An aspartate offers its negative charge from a helical surface of the target, a DNA-binding MarR family transcriptional regulator. Nearby lie a glutamate, a nonpolar patch of leucine, proline, isoleucine and alanine, and a lysine. The binder facing this site is a helical minibinder of 74 residues.

Target sequence: MSKLPRRESFGYQVNHLGRLFARALDRKIQPLGVSTGQMPTLLALFEQDGLSQKELIARVQVEQPTLANTLNRMERDGLVQRESDDQDKRSSRFFLTEKARDIQSPLIASARAINALAVTGFAEQEQQQLLDLLTRMIGNLQTGGHT

Starting binder: DEERDRILHDWTESHFEELVSSNPSREVYEATFEHFAAMKERLEERGLEGSPVYRLLARDLPKLEPIIERMARQ

Every structure here, and every verdict on whether binding rises, falls or holds, is computed rather than measured. Each mutant is made from the reference, the best binder so far, which at first is the starting design.

What happens on changing binder glutamate 18 to alanine, in helix 1?

Prediction: The mutant comes out far behind and is set aside. Glu18 forms a salt bridge with target Lys28, which a methyl group cannot do. The mutant has no reliably modelled position on the target, so the lost charge pair is a likely cause rather than an established one.

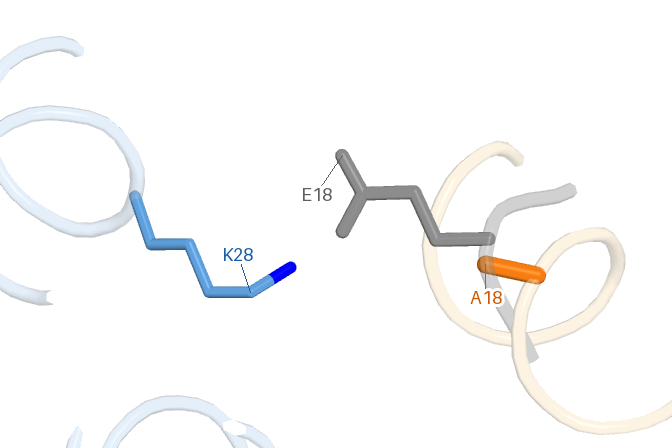
Glutamate 18 to alanine beside target Lys28, with the old side chain gray, the new one orange and the target's residues blue. Each close-up shows one of several predicted models, with close polar atoms joined by dashes; only those that persist from model to model count as bonds in the text.

How does changing arginine 42 to tyrosine, in the binder's helix 2, turn out?

Prediction: Modelled binding is much weaker. Arg42 forms salt bridges with target Glu98 and Asp102 and lies against Arg101. Tyrosine offers bulk without positive charge, probably a poor trade beside these acids, and no dependable complex emerges.

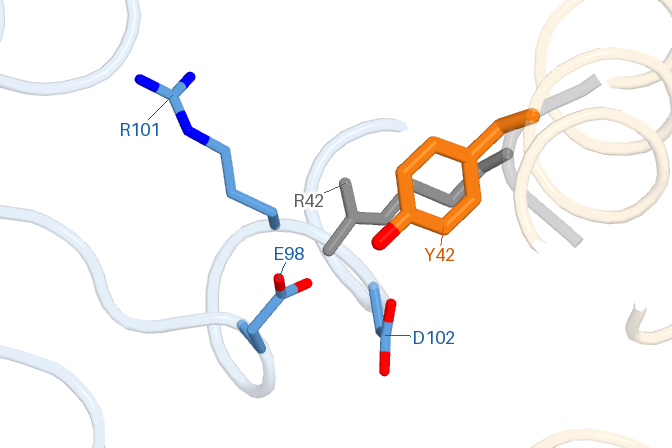
Arginine 42 to tyrosine, overlaid on the reference pose, with target Glu98, Arg101 and Asp102.

What if the binder combines arginine 4 to alanine, glutamate 18 to arginine and histidine 35 to arginine?

Prediction: The combination is expected to be severely damaging. In the reference, Arg4 on helix 1 pairs with target Asp102 and touches Lys99, while His35 on helix 2 rests against target Ile108, Ala109 and Arg112. The charge facing target Lys28 is also reversed. The mutant's placement is uncertain, and no single substitution can be blamed.

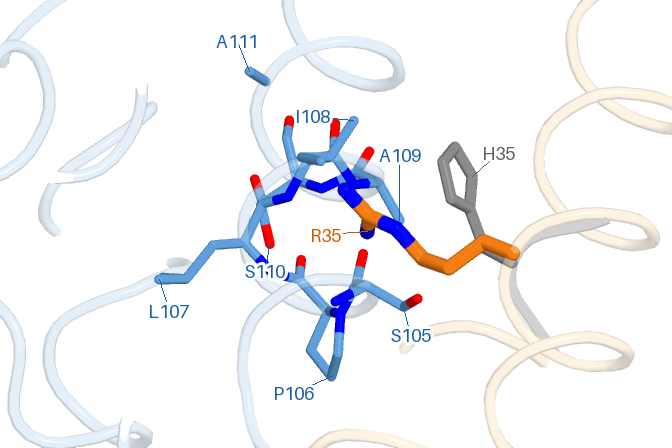
Histidine 35 to arginine, overlaid on the reference pose, along target Ser105 through Ala111.

How does the binder fare with tryptophan 11 to methionine, histidine 35 to glutamine and methionine 39 to phenylalanine?

Prediction: It falls far behind the reference. Trp11 covers target Leu32, Pro106 and Ala109 and hydrogen-bonds to Ser110, and binder Met39 also meets that proline. Reshaping so much of this largely nonpolar contact may spoil the fit, though the new arrangement is too uncertain to read.

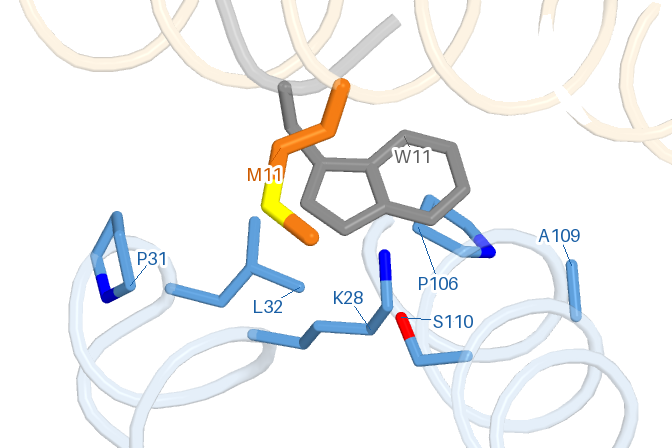
Tryptophan 11 to methionine among target residues including Leu32, Pro106, Ala109 and Ser110.

What follows from arginine 4 to lysine, histidine 15 to asparagine and arginine 42 to glutamate together?

Prediction: Computed binding is far weaker, with no trustworthy docking. In the reference, binder His15 hydrogen-bonds to target Lys28 and touches Ala109, contacts the shorter asparagine might miss. Glu42 would also bring negative charge toward target Glu98 and Asp102, but these effects cannot be separated here.

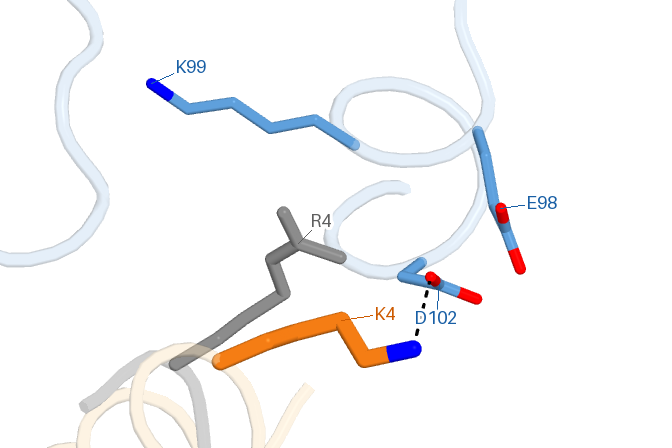
Arginine 4 to lysine near target Glu98, Lys99 and Asp102.

What does changing binder arginine 42 to alanine do on its own?

Prediction: This is predicted to be highly damaging, and the binder's position becomes unclear. Alanine is too small to be a likely source of clashes, so the result suggests that the arginine's contacts with target Glu98, Arg101 and Asp102 are valuable in themselves.

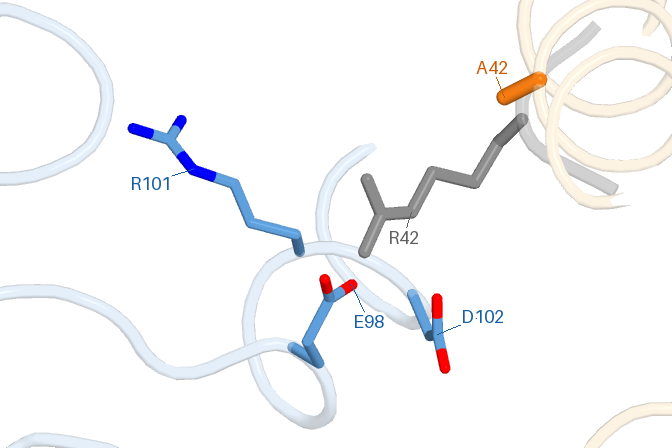
Arginine 42 to alanine, overlaid on the reference pose, with target Glu98, Arg101 and Asp102.

And arginine 42 to lysine, which keeps the positive charge?

Prediction: Lysine also comes out far behind, without a convincing complex. Charge alone appears insufficient. Arginine reaches farther, and its broad guanidinium group may engage target Glu98 and Asp102 together in a way that lysine's amine cannot.

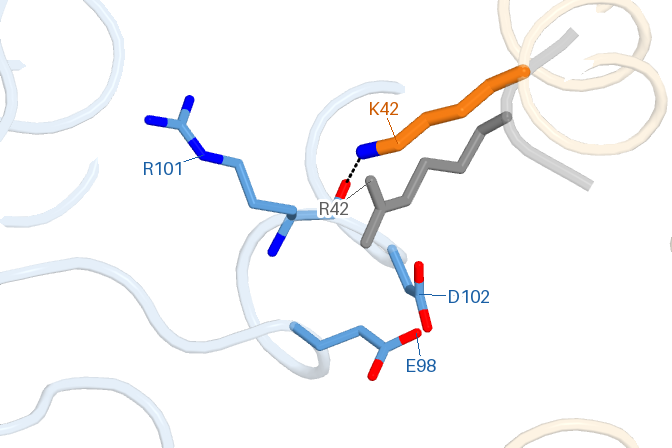
Arginine 42 to lysine facing target Glu98, Arg101 and Asp102.

What is the effect of changing binder tryptophan 11 to tyrosine, another aromatic residue?

Prediction: Expected binding is much weaker, and the model cannot place the binder with assurance. The smaller ring probably cannot span target Leu32, Pro106 and Ala109 while also reproducing the tryptophan's hydrogen bond to Ser110.

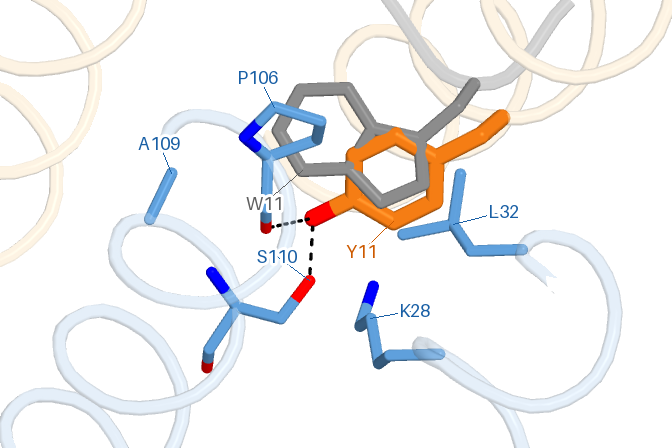
Tryptophan 11 to tyrosine with target Lys28, Leu32, Pro106, Ala109 and Ser110.

How about changing binder methionine 39 to isoleucine?

Prediction: The mutant trails by a wide margin. Flexible Met39 lies against target Pro106, whereas isoleucine is shorter and branches next to the backbone. Shape may therefore matter as well as nonpolar character, although there is no reliable structure to confirm it.

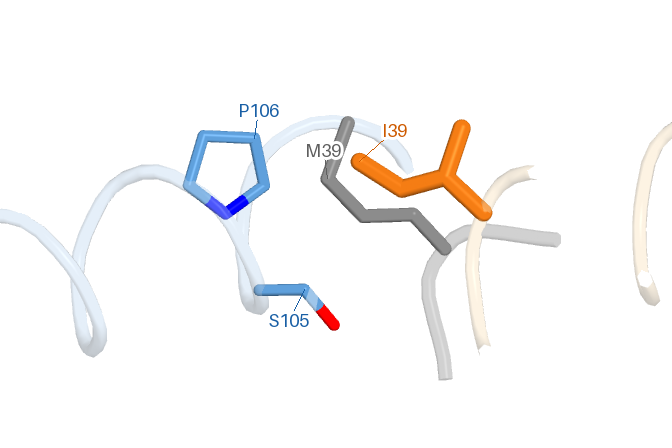
Methionine 39 to isoleucine beside target Ser105 and Pro106.

What happens when glutamate 18 to arginine is the binder's only substitution?

Prediction: Modelled binding drops sharply, leaving the bound arrangement in doubt. A positive side chain replaces the partner of target Lys28. Repulsion is possible, but alanine fares badly too, so the missing salt bridge is the simplest shared explanation.

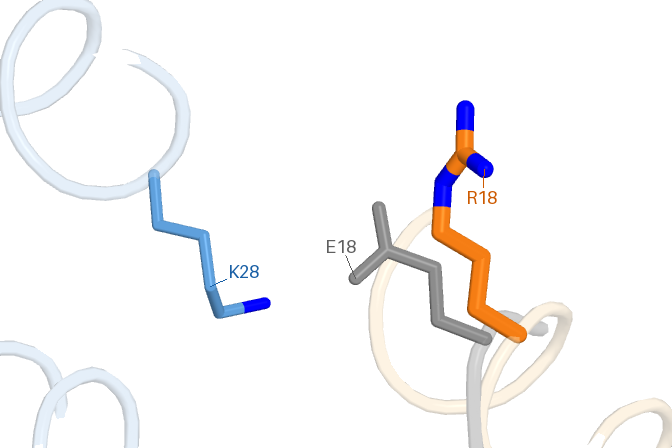
Glutamate 18 to arginine, overlaid on the reference pose, with target Lys28.

Farther along binder helix 2, what comes of arginine 46 to tryptophan?

Prediction: The substitution is predicted to be very damaging. Arg46 joins binder Arg4 and Arg42 in pairing with target Asp102. A bulky neutral ring cannot supply that salt bridge, and no credible alternative fit appears.

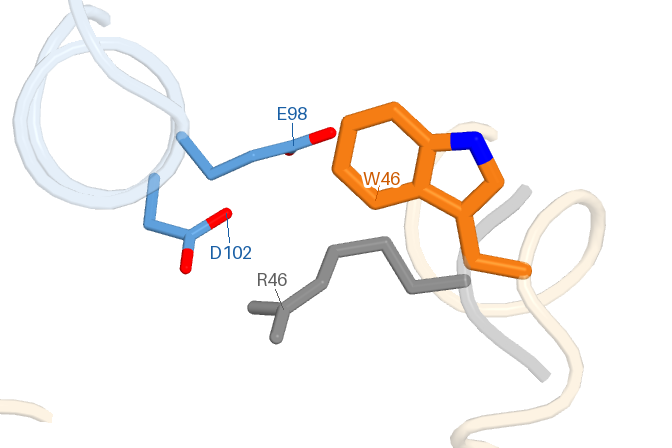
Arginine 46 to tryptophan, overlaid on the reference pose, with target Glu98 and Asp102.

Where do histidine 15 to arginine, alanine 38 to leucine and arginine 42 to phenylalanine leave the binder?

Prediction: They leave it far behind, with its placement unresolved. Ala38 only grazes target Ser105, and leucine would need more room there. Losing binder Arg42 could account for the result alone, so this mutant says little about the other substitutions.

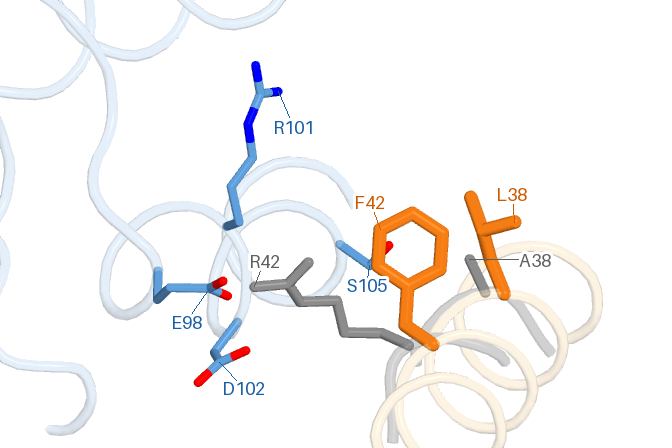
Arginine 42 to phenylalanine and alanine 38 to leucine, overlaid on the reference pose, with target Glu98, Arg101, Asp102 and Ser105.

What about changing binder arginine 46 to methionine?

Prediction: Computed binding is again much weaker, with no well-defined complex. Methionine is slender and flexible like arginine, but uncharged. Together with the tryptophan result, this points to the lost salt bridge with target Asp102 more than to bulk.

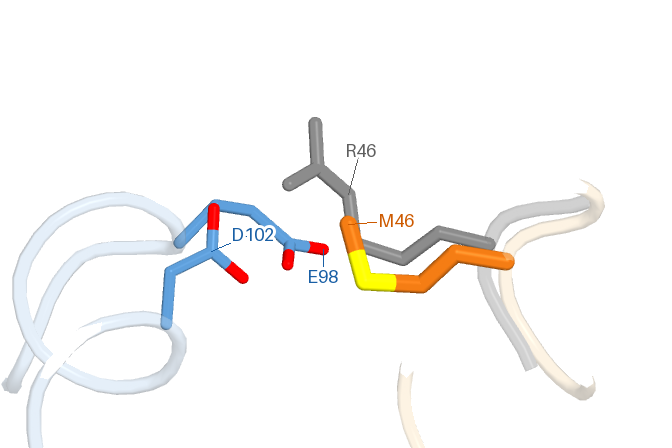
Arginine 46 to methionine, overlaid on the reference pose, with target Glu98 and Asp102.

How does the binder respond to histidine 35 to leucine?

Prediction: Modelled binding is stronger, and this mutant becomes the reference. His35 contacts target Ile108, Ala109 and Arg112, hydrogen-bonding to the last, while Leu35 settles against Ser105, Pro106 and Ala109. A nonpolar side chain plausibly suits this patch. Elsewhere, binder Leu8 gains contact with target Ile103, binder Arg4 leaves target Lys99, and binder His15 loses its hydrogen bond to target Lys28.

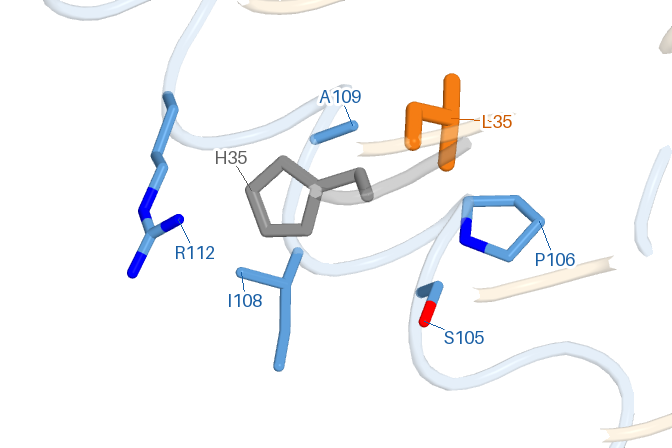
Histidine 35 to leucine with target Ser105, Pro106, Ile108, Ala109 and Arg112.

What results from threonine 32 to asparagine, leucine 35 to tyrosine and arginine 59 to glutamate?

Prediction: The mutant comes out ahead, and all three substitutions carry forward. Tyr35 lies against target Ile108, Ala109 and Arg112, the surface histidine used. Binder Asn32 brushes Ala109 where threonine had no lasting contact, and position 59 in helix 3 has none before or after.

Binder Trp11 and His15 pick up contact with target Ala109, and Trp11 hydrogen-bonds to target Ser110 in place of the Lys28 backbone. Binder Arg4 loses its salt bridge to target Asp102, and binder Leu8 leaves target Ile103. The tyrosine ring may help seat the helices, but its share of the gain is not isolated.

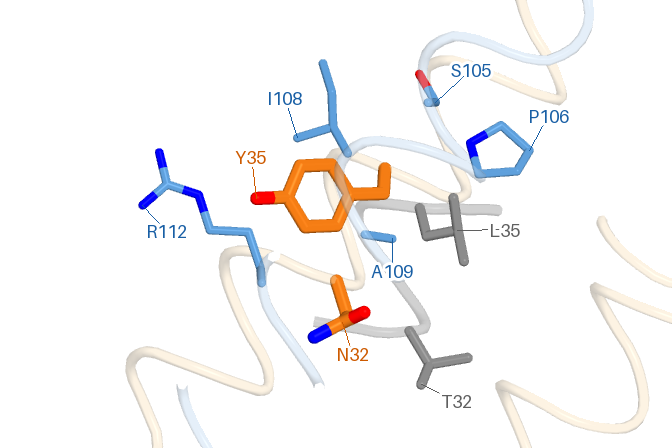
Leucine 35 to tyrosine and threonine 32 to asparagine with target Ser105, Pro106, Ile108, Ala109 and Arg112.

What if this reference receives arginine 4 to isoleucine, leucine 8 to valine and arginine 42 to methionine?

Prediction: Expected binding is far weaker, and the binder sits differently. Ile4 lacks the arginine's contact with target Asp102. Val8 meets target Pro31, whereas leucine skimmed Asp102, Ile103 and Pro106. Met42 touches target Leu32, Asp102 and Ile103, giving up the arginine's salt bridges and its hydrogen bond to the Glu98 backbone. The new packing apparently does not compensate.

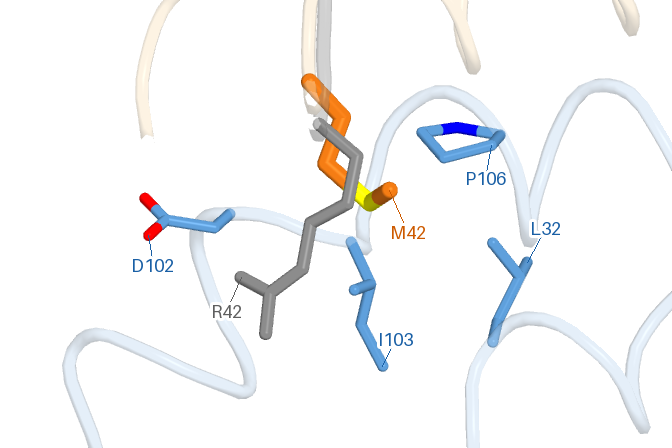
Arginine 42 to methionine, with the old binder overlaid on the new pose, near target Leu32, Asp102, Ile103 and Pro106.

In binder helix 3, what does aspartate 60 to leucine do?

Prediction: The substitution is predicted to be advantageous and joins the reference. Neither side chain makes sustained contact with the target, so the contacts do not explain the gain. An effect on the binder's own fold is possible.

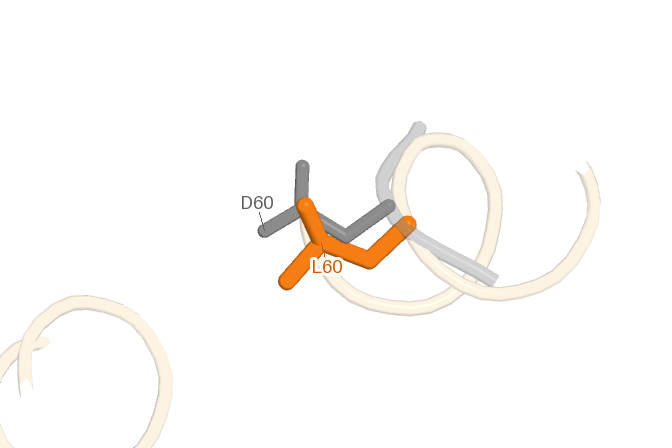
Aspartate 60 to leucine, with no target residue near enough to draw.

How does changing binder arginine 42 to aspartate play out?

Prediction: The mutant comes out far behind, and the reference stands. Asp42 makes no persistent target contact, losing the arginine's hold on Glu98 and Asp102, as might be expected of a short acid facing other acids. Hydrogen bonds form from binder His15 to target Lys28 and from binder Tyr35 to target Arg112, and binder Arg46 pairs with target Glu98, but these seem insufficient.

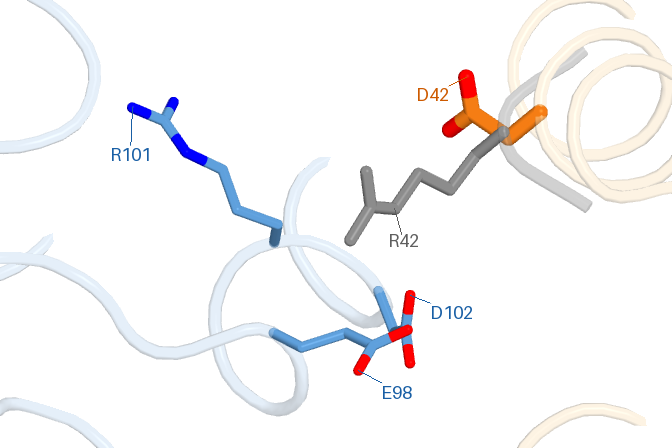
Arginine 42 to aspartate with target Glu98, Arg101 and Asp102.

The best design overall carries threonine 32 to asparagine, histidine 35 to tyrosine, arginine 59 to glutamate and aspartate 60 to leucine. Its predicted binding is much stronger than that of the starting design, and its interface is modelled with confidence.

Final binder: DEERDRILHDWTESHFEELVSSNPSREVYEANFEYFAAMKERLEERGLEGSPVYRLLAELLPKLEPIIERMARQ

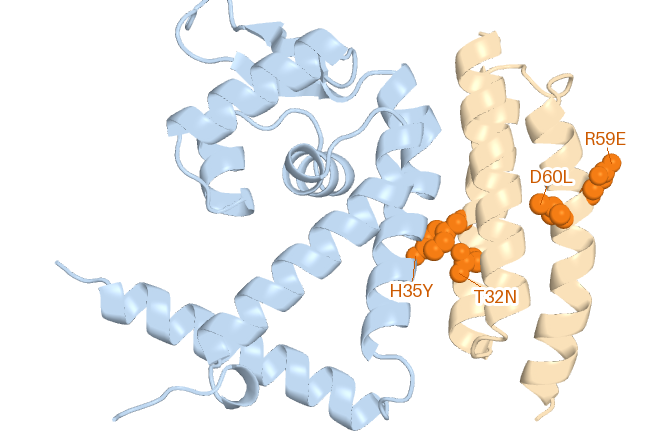
The final complex, with the target pale blue, the binder pale orange and side chains that differ from the start as orange spheres.

Against this target, the predictions favor nonpolar packing flanked by matched charges. Binder position 42 calls for arginine to engage target Glu98 and Asp102, with even lysine falling short. Binder Arg46 should remain paired with target Asp102, and binder Glu18 with target Lys28.

On the nonpolar patch, the predictions favor binder Trp11 across target Leu32, Pro106 and Ala109, with its hydrogen bond to Ser110, and binder Met39 against target Pro106. Binder Arg4, Ile7 and His15 add contacts whose individual worth is untested. Position 35 has room for change: leucine improves on histidine, and tyrosine, against target Ile108 and Ala109, does better still in the company of binder Asn32 and Glu59. Leucine is also favored at binder position 60, away from the interface.

The predictions argue against neutralizing or reversing the charges at binder positions 18, 42 and 46, and against assuming that a similar side chain will serve, such as tyrosine for Trp11 or isoleucine for Met39.